The target is the DNA replication and repair protein RecF from Pseudoalteromonas atlantica.

Target sequence: MKLDSVQIRNLRNLQHVTFKPSHGVNFILGINGSGKSSILEAIHYLGFGRSFRTSKHKNVIQNEQESFTVFCECLEDSTTQRLGLSRSINDTVSVSINGIKGNKVSDLVSLLPVQIFTPQSSDILLGAPKLRRKYIDWCLFHVEHSFLTCSNAYSRLLKHNNALCRKQQVGYANPQRVYWTDLLAQYGSELTEFRNAMMTRLIPLITSNLAQFLPEFCVEISYYRGWEKGLELNEALTKSADRDYKNGYISVGPHKADVRFKISGKPAQEVLSRGQLRMLVAALQLATTQCLMSYTQKTCIFLLDDVGAELDAAKREVFIDRLLESNTQLFVTAIEEHQLEFIDKYQNKKMFHVEHGQVREES

Starting nanobody, numbered sequentially along the chain: EVQLVESGGGLVQPGRSLTLSCAASGFTFSEYDYSWYRQAPGKQRELVALIYGGSTLYADSVKGRFTISRDNAKNSIYLQMNSLRPEDTALYYCAAETVDWFQGTESTDYWGQGTQVTVSS

Backbone model:
């Protein structure tokens, strides 16, 4: 779906903002503190149910307000959809889909595939494996309808099995431990099958994109499933059981998975400069956008925060061009107009100016 | 304020049935998964049943005898306990949990005070 209109209320310095984006590319200009990133945060909230800037929802709510609201109208196959999310100080979330309340956040998020590229996006490569698992799982969530149920089951079983490990660590043995571990293995194996299939789809796309963004490097991409090759997951859980009891947690399984990037046998983050790591992240996110379009025909909404600081001028243009080729609706923030000198070539575009929490469309 | 209030416990004879209820308030009911736990005297708290995304999981000791369900309109969770045994005697707790796999956000656990179930002749 592409956004036809966006309404934001009581989100940071945005008291009441309404604007109608282009289905193509939307450039959002403003100085730091004007509210331009808060506009991206509002759209991101519709696609993730949370902020990319803070884990504390109270920091997103405008001072002295009880809640914030983000509302949009979207076009899908000539039919208008009306989507809304509100979150209060007491952490109550309300989701509205076409006027019907009581929906889950996951119902809203499934309708609006959103991706974001920020100054912190290199954390996918520099950070813990959890961020790389989230990268794969975002694509699975939107492409594989059974993925969410499987992932939730595994997470719940993992939490329970970790609790059993802690109790056995202090001398309490649960007679049903094998039963719960076998269920963990069953769902863990299914989760791993989803991720293996997704990596098979993504690696060729990432490799193709890297030929354009990092042509001087051959990046080897591999998926570590979270346990030893040659074992079924139940066998690996049995083999690790004594260690897991001693340590109080399950040490093998898809919750320990990682995506590995190597250049000449070394981790890519040890070889690439900061600017080159940003190009690798751009290639990764373009690949998930391409995969989404190929398998679901869904439009991705893509948010580029502070594009002038993240990419040089030539790479910005190439990245935007490739995203638009994938039927993406773009929202790009920048501080200065000279960072966007290439925009005249885009016919389906809008320019917005943000000042003191107010949004003005350039005629 | 988040609250989970269990009810429906009591003294029952072996082989009889009992329905536990858990009323939830102070949060968005549909955003959470729900579980029943129990703790027998002198034992550790154990998972009895879990309801998540329209699916259920049960401890092996209660499978086929107990049924967890939820009513989104009443913000309530139920545990139907059939063919009760003396071994089912415990303090039963309702719990609400969420795990956001997108962000890997830690789950938020809310617990009730518990309701006592005693199965004896």

All structures and outcomes here come from computed predictions of the interface, not from measurements.

The first mutant carries p.Gln103Tyr in CDR3, where the glutamine lies against target Arg50 and hydrogen-bonds to Lys134. It ranks lower than the starting design. The tyrosine contacts target Phe48, Arg50 and Lys134 but hydrogen-bonds only through its backbone, so the added packing may not repay the lost side-chain bond.

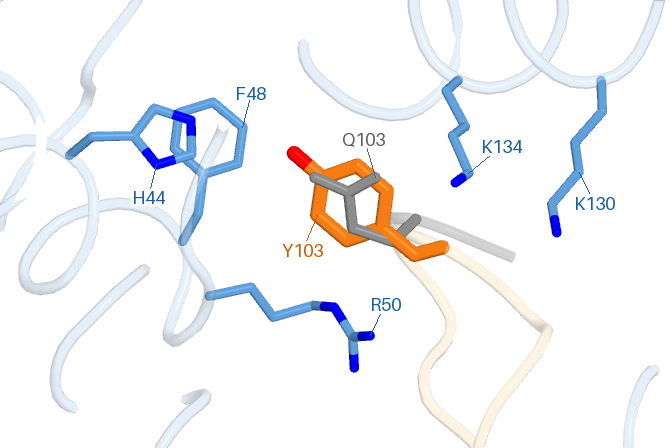
The p.Gln103Tyr site, with the old side chain gray, the new one orange and target residues, including Phe48, Arg50 and Lys134, blue. Here and below, any dashes link polar atoms that lie close in one sampled model; the text follows the consensus of the predictions, so the two can differ.

In p.Asp33Glu/p.Gln103Tyr, the same mutation is paired with lengthening a CDR1 aspartate that forms a salt bridge with target Arg156. Computed binding is about that of the start. Glu33 bonds to target Asn152 instead, Tyr103 moves to target Val105, and binder Ser35 and Tyr37 bond to target Arg156, possibly compensating for the lost bridge.

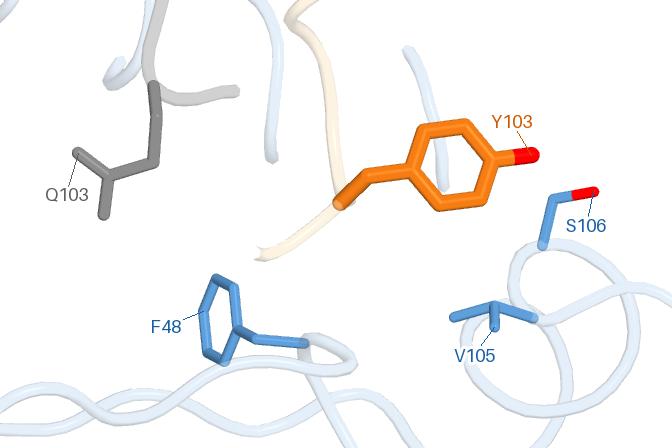
p.Gln103Tyr near target Phe48, Val105 and Ser106, with the old binder overlaid on the new pose.

The mutant p.Ser30Asn/p.Val99Ile/p.Gln103Ser replaces Gln103 along with two marginal contacts, CDR1 Ser30 near target Gly102 and CDR3 Val99 near target Asn152. Its rank is essentially unchanged. Asn30 bonds to the backbone of target Gly102, and Ile99 meets target Asn152 and Arg156. These gains may be offset by Ser103, which touches target Lys134 without hydrogen-bonding to it.

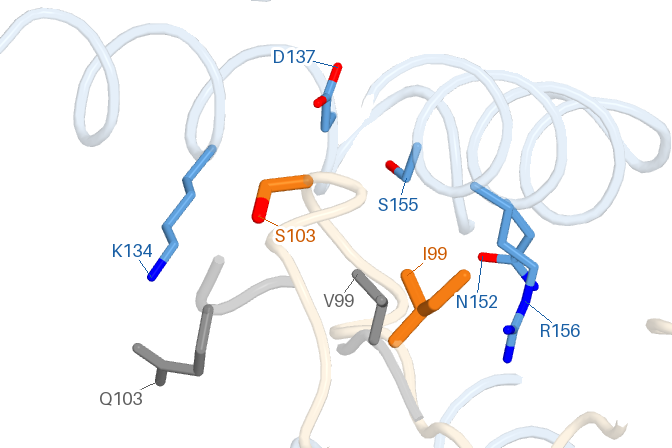
p.Gln103Ser and p.Val99Ile near target Lys134, Asn152 and Arg156, with the old binder overlaid.

In p.Phe27Arg/p.Leu50Met/p.Gln103Ser, the serine accompanies changes to CDR1 Phe27, which has no stable target contact, and CDR2 Leu50, which rests on target Arg156. This mutant is predicted to bind far worse. No reliable pose emerges, so contacts cannot explain the drop, though an arginine at position 27 might disturb the loop's own packing.

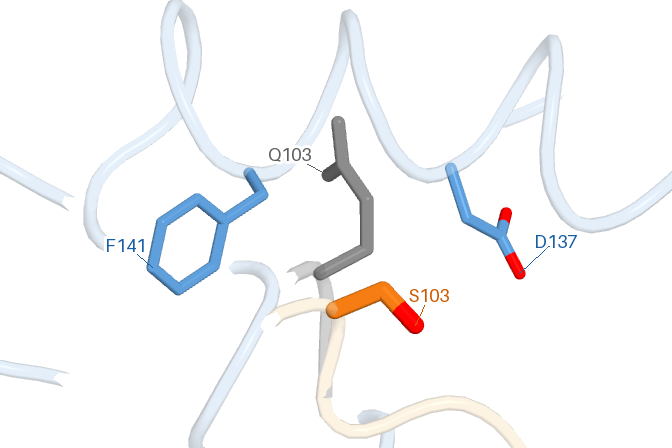
p.Gln103Ser near target Asp137 and Phe141, with the old binder overlaid.

The pair p.Leu50Phe/p.Gln103Ser again alters the leucine on target Arg156 and the glutamine on target Arg50 and Lys134. The modelled interface improves slightly, making this the best design so far. Phe50 stays on target Arg156, and the Ser103 backbone bonds to target Ser151. An aromatic ring often suits an arginine neighbor, but neither mutation is tested alone.

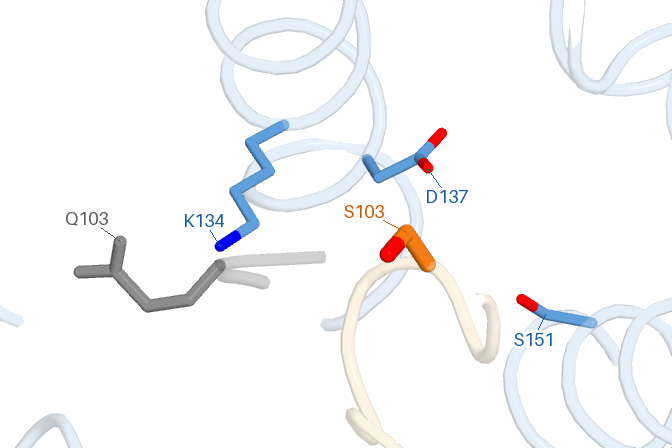
p.Gln103Ser near target Lys134, Asp137 and Ser151, with the old binder overlaid.

On that background, p.Phe50Met/p.Asp100Asn/p.Ser107Asp replaces the ring on target Arg156, a CDR3 aspartate now paired with target Lys134, and a CDR3 serine bonded to target Lys159. Computed binding goes down slightly. Met50 still reaches the arginine, but neutral Asn100 cannot form a salt bridge and Asp107 finds no lasting partner. These polar losses plausibly contribute.

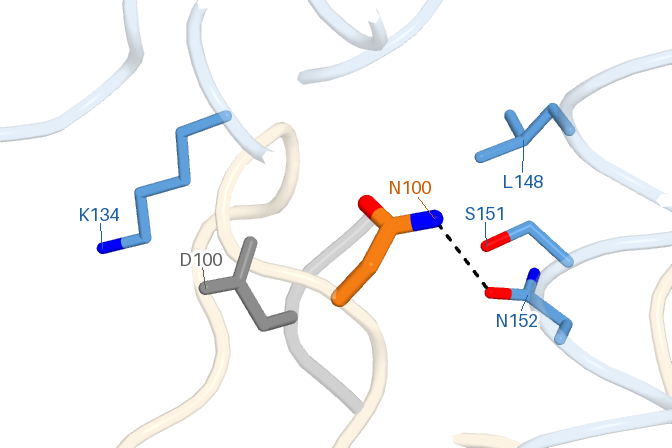
p.Asp100Asn with target Lys134, Ser151 and Asn152.

The mutant p.Phe102Tyr/p.Glu106Thr changes two CDR3 residues. Phe102 sits among target Phe48, Arg50, Asp137, Trp138 and Phe141, while Glu106 forms a salt bridge with target Lys130. It ranks far higher, and both mutations are carried forward. Tyr102 lies against target Phe48, Arg50 and Lys134, Thr106 against target Ser155 and Lys159, and binder Asp33 gains a salt bridge to target Lys104. The loops may seat better overall, although the effect cannot be assigned to either mutation.

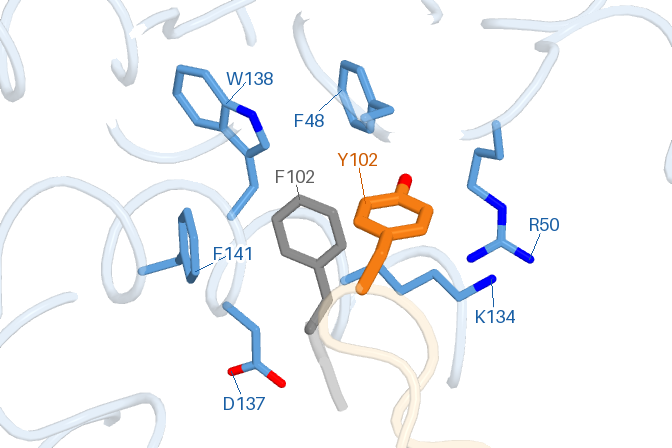
p.Phe102Tyr with target Phe48, Arg50, Lys134 and Trp138.

In p.Glu31Tyr/p.Phe50Glu, the replaced residues are a CDR1 glutamate that touches target Lys104 and bonds to the Val105 backbone, and the ring on target Arg156. The mutant ranks far worse than the best design so far. It cannot be placed on the target with confidence, leaving the cause open, but offering the arginine an opposite charge is evidently not enough here.

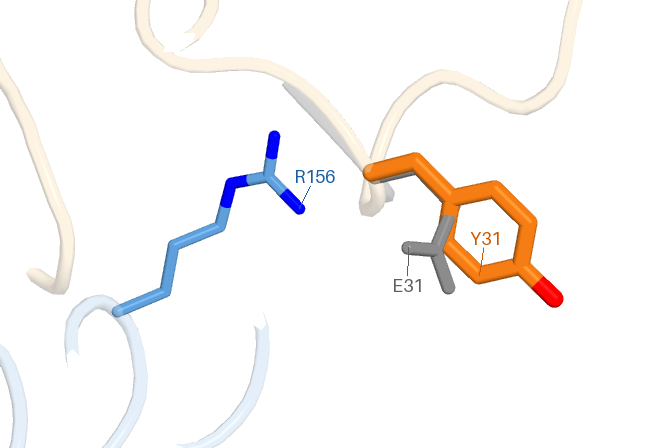
p.Glu31Tyr near target Arg156, with the old binder overlaid.

The mutant p.Ser30Asn/p.Val99Ile/p.Thr105Glu alters a serine bonded to the target Gly102 backbone, a valine on target Asn152, and a CDR3 threonine with no consistent partner. Computed binding goes up slightly, and it becomes the best design so far. Asn30 keeps the bond and adds packing, Ile99 stays on target Asn152, and Glu105 only grazes target Lys130. The larger side chains may fit a little more closely.

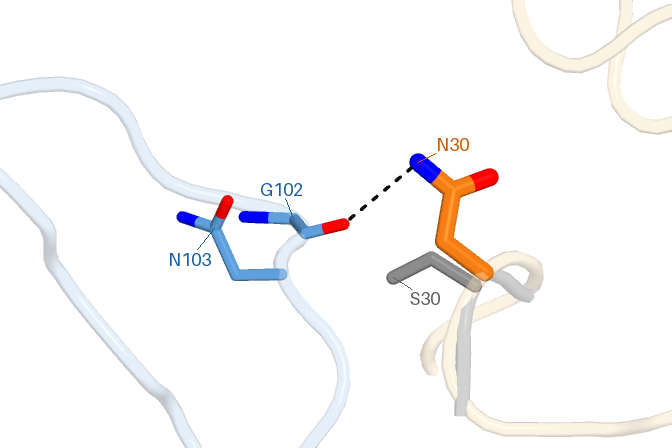
p.Ser30Asn with target Gly102 and Asn103.

Within CDR3, p.Tyr102Phe/p.Thr108Asp/p.Asp109Gln changes the tyrosine on target Phe48, Arg50 and Lys134, a threonine bonded to target Lys159, and a now unengaged aspartate. The ranking hardly moves. Phe102 keeps the tyrosine's neighbors and adds target Trp138, Asp108 loses the hydrogen bond, and Gln109 only brushes target Lys159. Gains and losses may cancel.

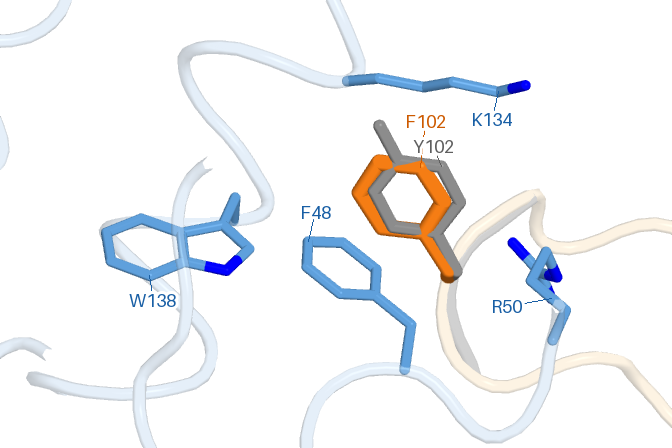
p.Tyr102Phe with target Phe48, Arg50, Lys134 and Trp138.

In p.Gly54Asp/p.Tyr102Phe, the same tyrosine is replaced along with a CDR2 glycine that lacks a regular contact. Predicted binding stays level. Asp54 is likewise unengaged and Phe102 again reaches target Trp138, suggesting that the tyrosine hydroxyl matters little in this background.

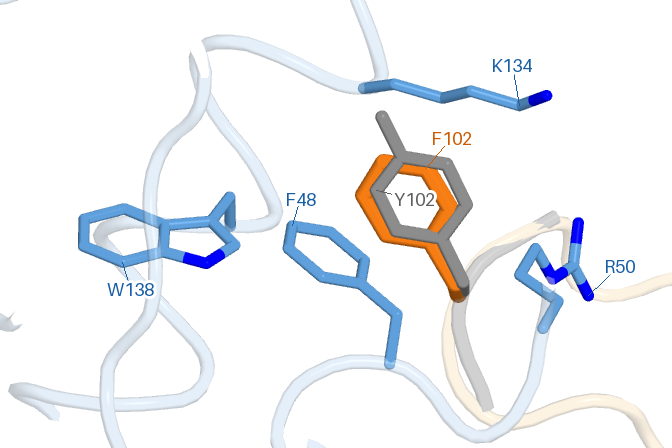
Target Phe48, Arg50, Lys134 and Trp138 around p.Tyr102Phe.

The mutant p.Tyr102Phe/p.Thr106Val/p.Asp109Gln revisits that tyrosine and the unengaged Asp109, and changes the threonine resting on target Ser155. It ranks alongside the best design so far. Val106 spreads across target Ser155, Arg156 and Lys159, with a backbone hydrogen bond to the lysine. Binder Asn30 meanwhile loses its bond to target Gly102, perhaps offsetting the gain.

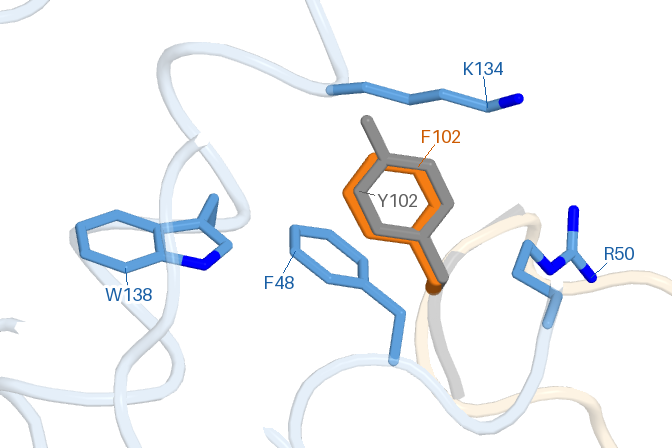
p.Tyr102Phe beside target Phe48, Arg50, Lys134 and Trp138.

With p.Gly54Asp/p.Thr106Val, the free CDR2 glycine and the threonine on target Ser155 change while Tyr102 remains. The modelled interface neither improves nor deteriorates appreciably. Val106 makes the same broader contacts, Asp54 finds no partner, and binder Asn30 again loses its bond, consistent with a similar trade.

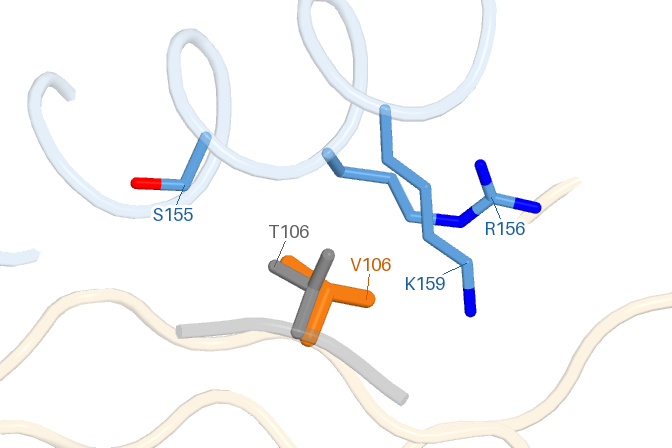
p.Thr106Val with target Ser155, Arg156 and Lys159.

The single mutation p.Tyr102Asp removes the ring that lies against target Phe48, Arg50 and Lys134. The mutant is predicted to bind about as well as the best design so far. Asp102 forms a salt bridge with target Arg50, so charge pairing can apparently substitute for aromatic packing at this partly basic patch.

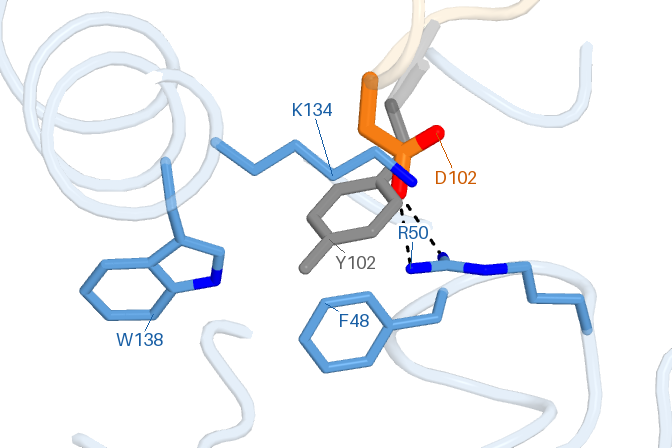
p.Tyr102Asp with target Phe48, Arg50, Lys134 and Trp138.

In p.Ser103Thr/p.Thr106Val, the old serine makes only glancing contact with target Arg50, Lys130 and Lys134, and the old threonine rests on target Ser155. The mutant ranks slightly better, and both mutations are kept. Thr103 remains peripheral, while Val106 again covers target Ser155, Arg156 and Lys159. Because the valine brings no net gain in the earlier mutants, the benefit may depend on the combination, and the contacts do not show why.

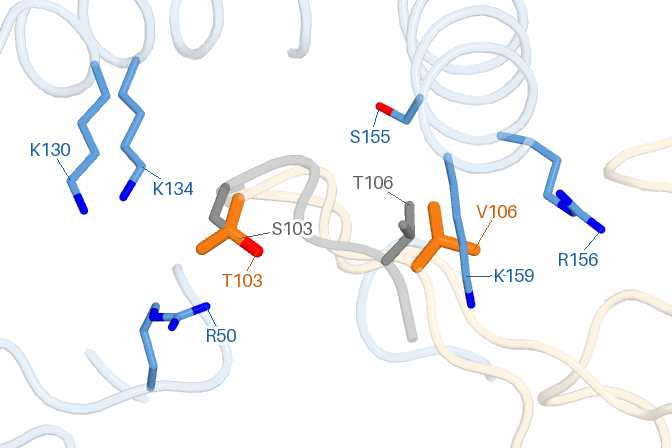
p.Thr106Val and p.Ser103Thr with target Arg50, Lys134, Ser155, Arg156 and Lys159.

The mutant p.Glu31Asp/p.Gly54Asp/p.Tyr102Phe shortens a glutamate now lying on target Gly102, and replaces the free glycine and the tyrosine on target Phe48, Arg50 and Lys134. Computed binding shows little change. Asp31 only skims the target, Asp54 stays unengaged, and Phe102 exchanges target Arg50 for Trp138. These modest shifts appear to be tolerated together.

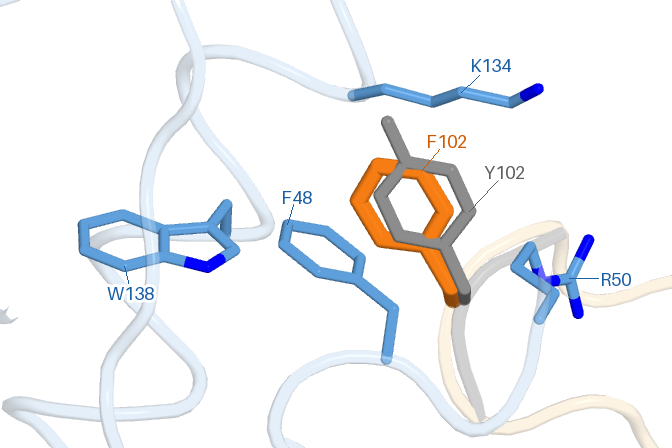
p.Tyr102Phe among target Phe48, Arg50, Lys134 and Trp138.

In p.Ser55His/p.Trp101Val/p.Val106Tyr, the original CDR2 serine scarcely reaches target Thr149, and the valine spans target Ser155, Arg156 and Lys159. CDR3 Trp101 sits among target Phe48, Ser106, Val109 and Phe141 and hydrogen-bonds to the Phe48 backbone. The modelled interface deteriorates sharply. In a different pose, His55 meets target Trp180, Val101 touches target Ser106, Phe141 and Leu148, and Tyr106 lies on target Arg156 and Lys159. Valine supplies neither the indole's bulk nor its hydrogen bond, a plausible cause, although the other mutations may contribute.

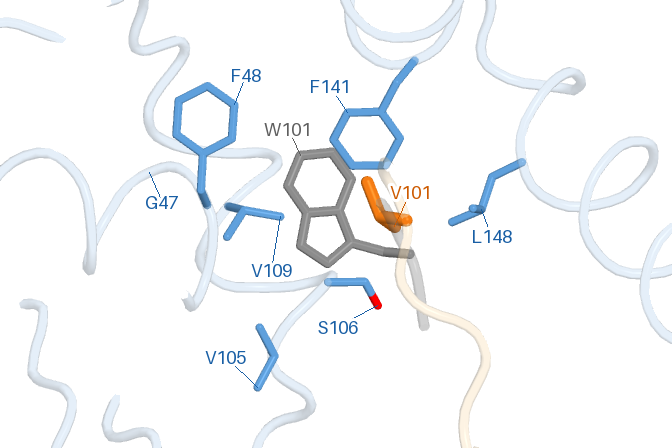
p.Trp101Val with target Phe48, Ser106, Val109, Phe141 and Leu148.

The best design overall carries p.Ser30Asn/p.Leu50Phe/p.Val99Ile/p.Phe102Tyr/p.Gln103Thr/p.Thr105Glu/p.Glu106Val. It ranks far higher than the start, and its interface is predicted with confidence.

Final sequence: EVQLVESGGGLVQPGRSLTLSCAASGFTFNEYDYSWYRQAPGKQRELVAFIYGGSTLYADSVKGRFTISRDNAKNSIYLQMNSLRPEDTALYYCAAETIDWYTGEVSTDYWGQGTQVTVSS

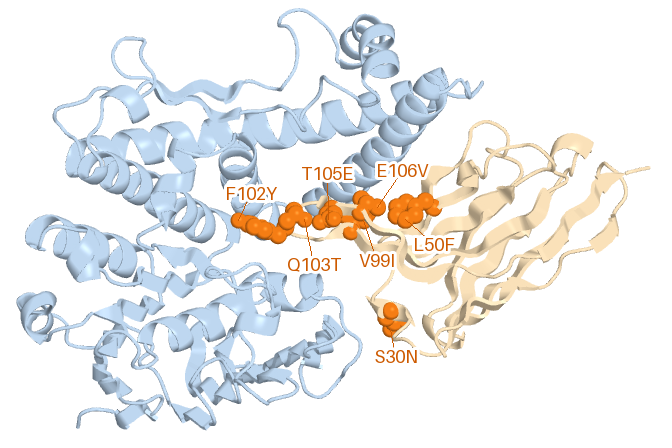
The final complex, with the target pale blue, the binder pale orange and side chains that differ from the start as orange spheres.

Against RecF, the predictions favor a binder that combines hydrophobic packing with acidic partners for the target's basic residues. Binder Trp101 fills the patch around target Phe48, Val109 and Phe141, while binder Phe50, Tyr37 and Glu97 offer target Arg156 a ring, a hydrogen bond and a negative charge. Binder Asp33 and Asp100 pair with target Lys104 and Arg50, respectively. Binder Leu47 and residues 57 to 61 cover the region around target Gln176, Tyr179 and Trp180, although no mutant tests them.

The favored designs also have a compact, uncharged threonine or valine at binder position 106 and a small polar residue at 103. Position 102 accepts tyrosine, phenylalanine or aspartate, and an aspartate at 54 brings no evident benefit. The predictions disfavor tyrosine at 103 on its own. They also caution against valine at 101, methionine or glutamate at 50, arginine at 27, histidine at 55, tyrosine at 31 or 106, and losing the charge at 100, though each of these appears only alongside other mutations.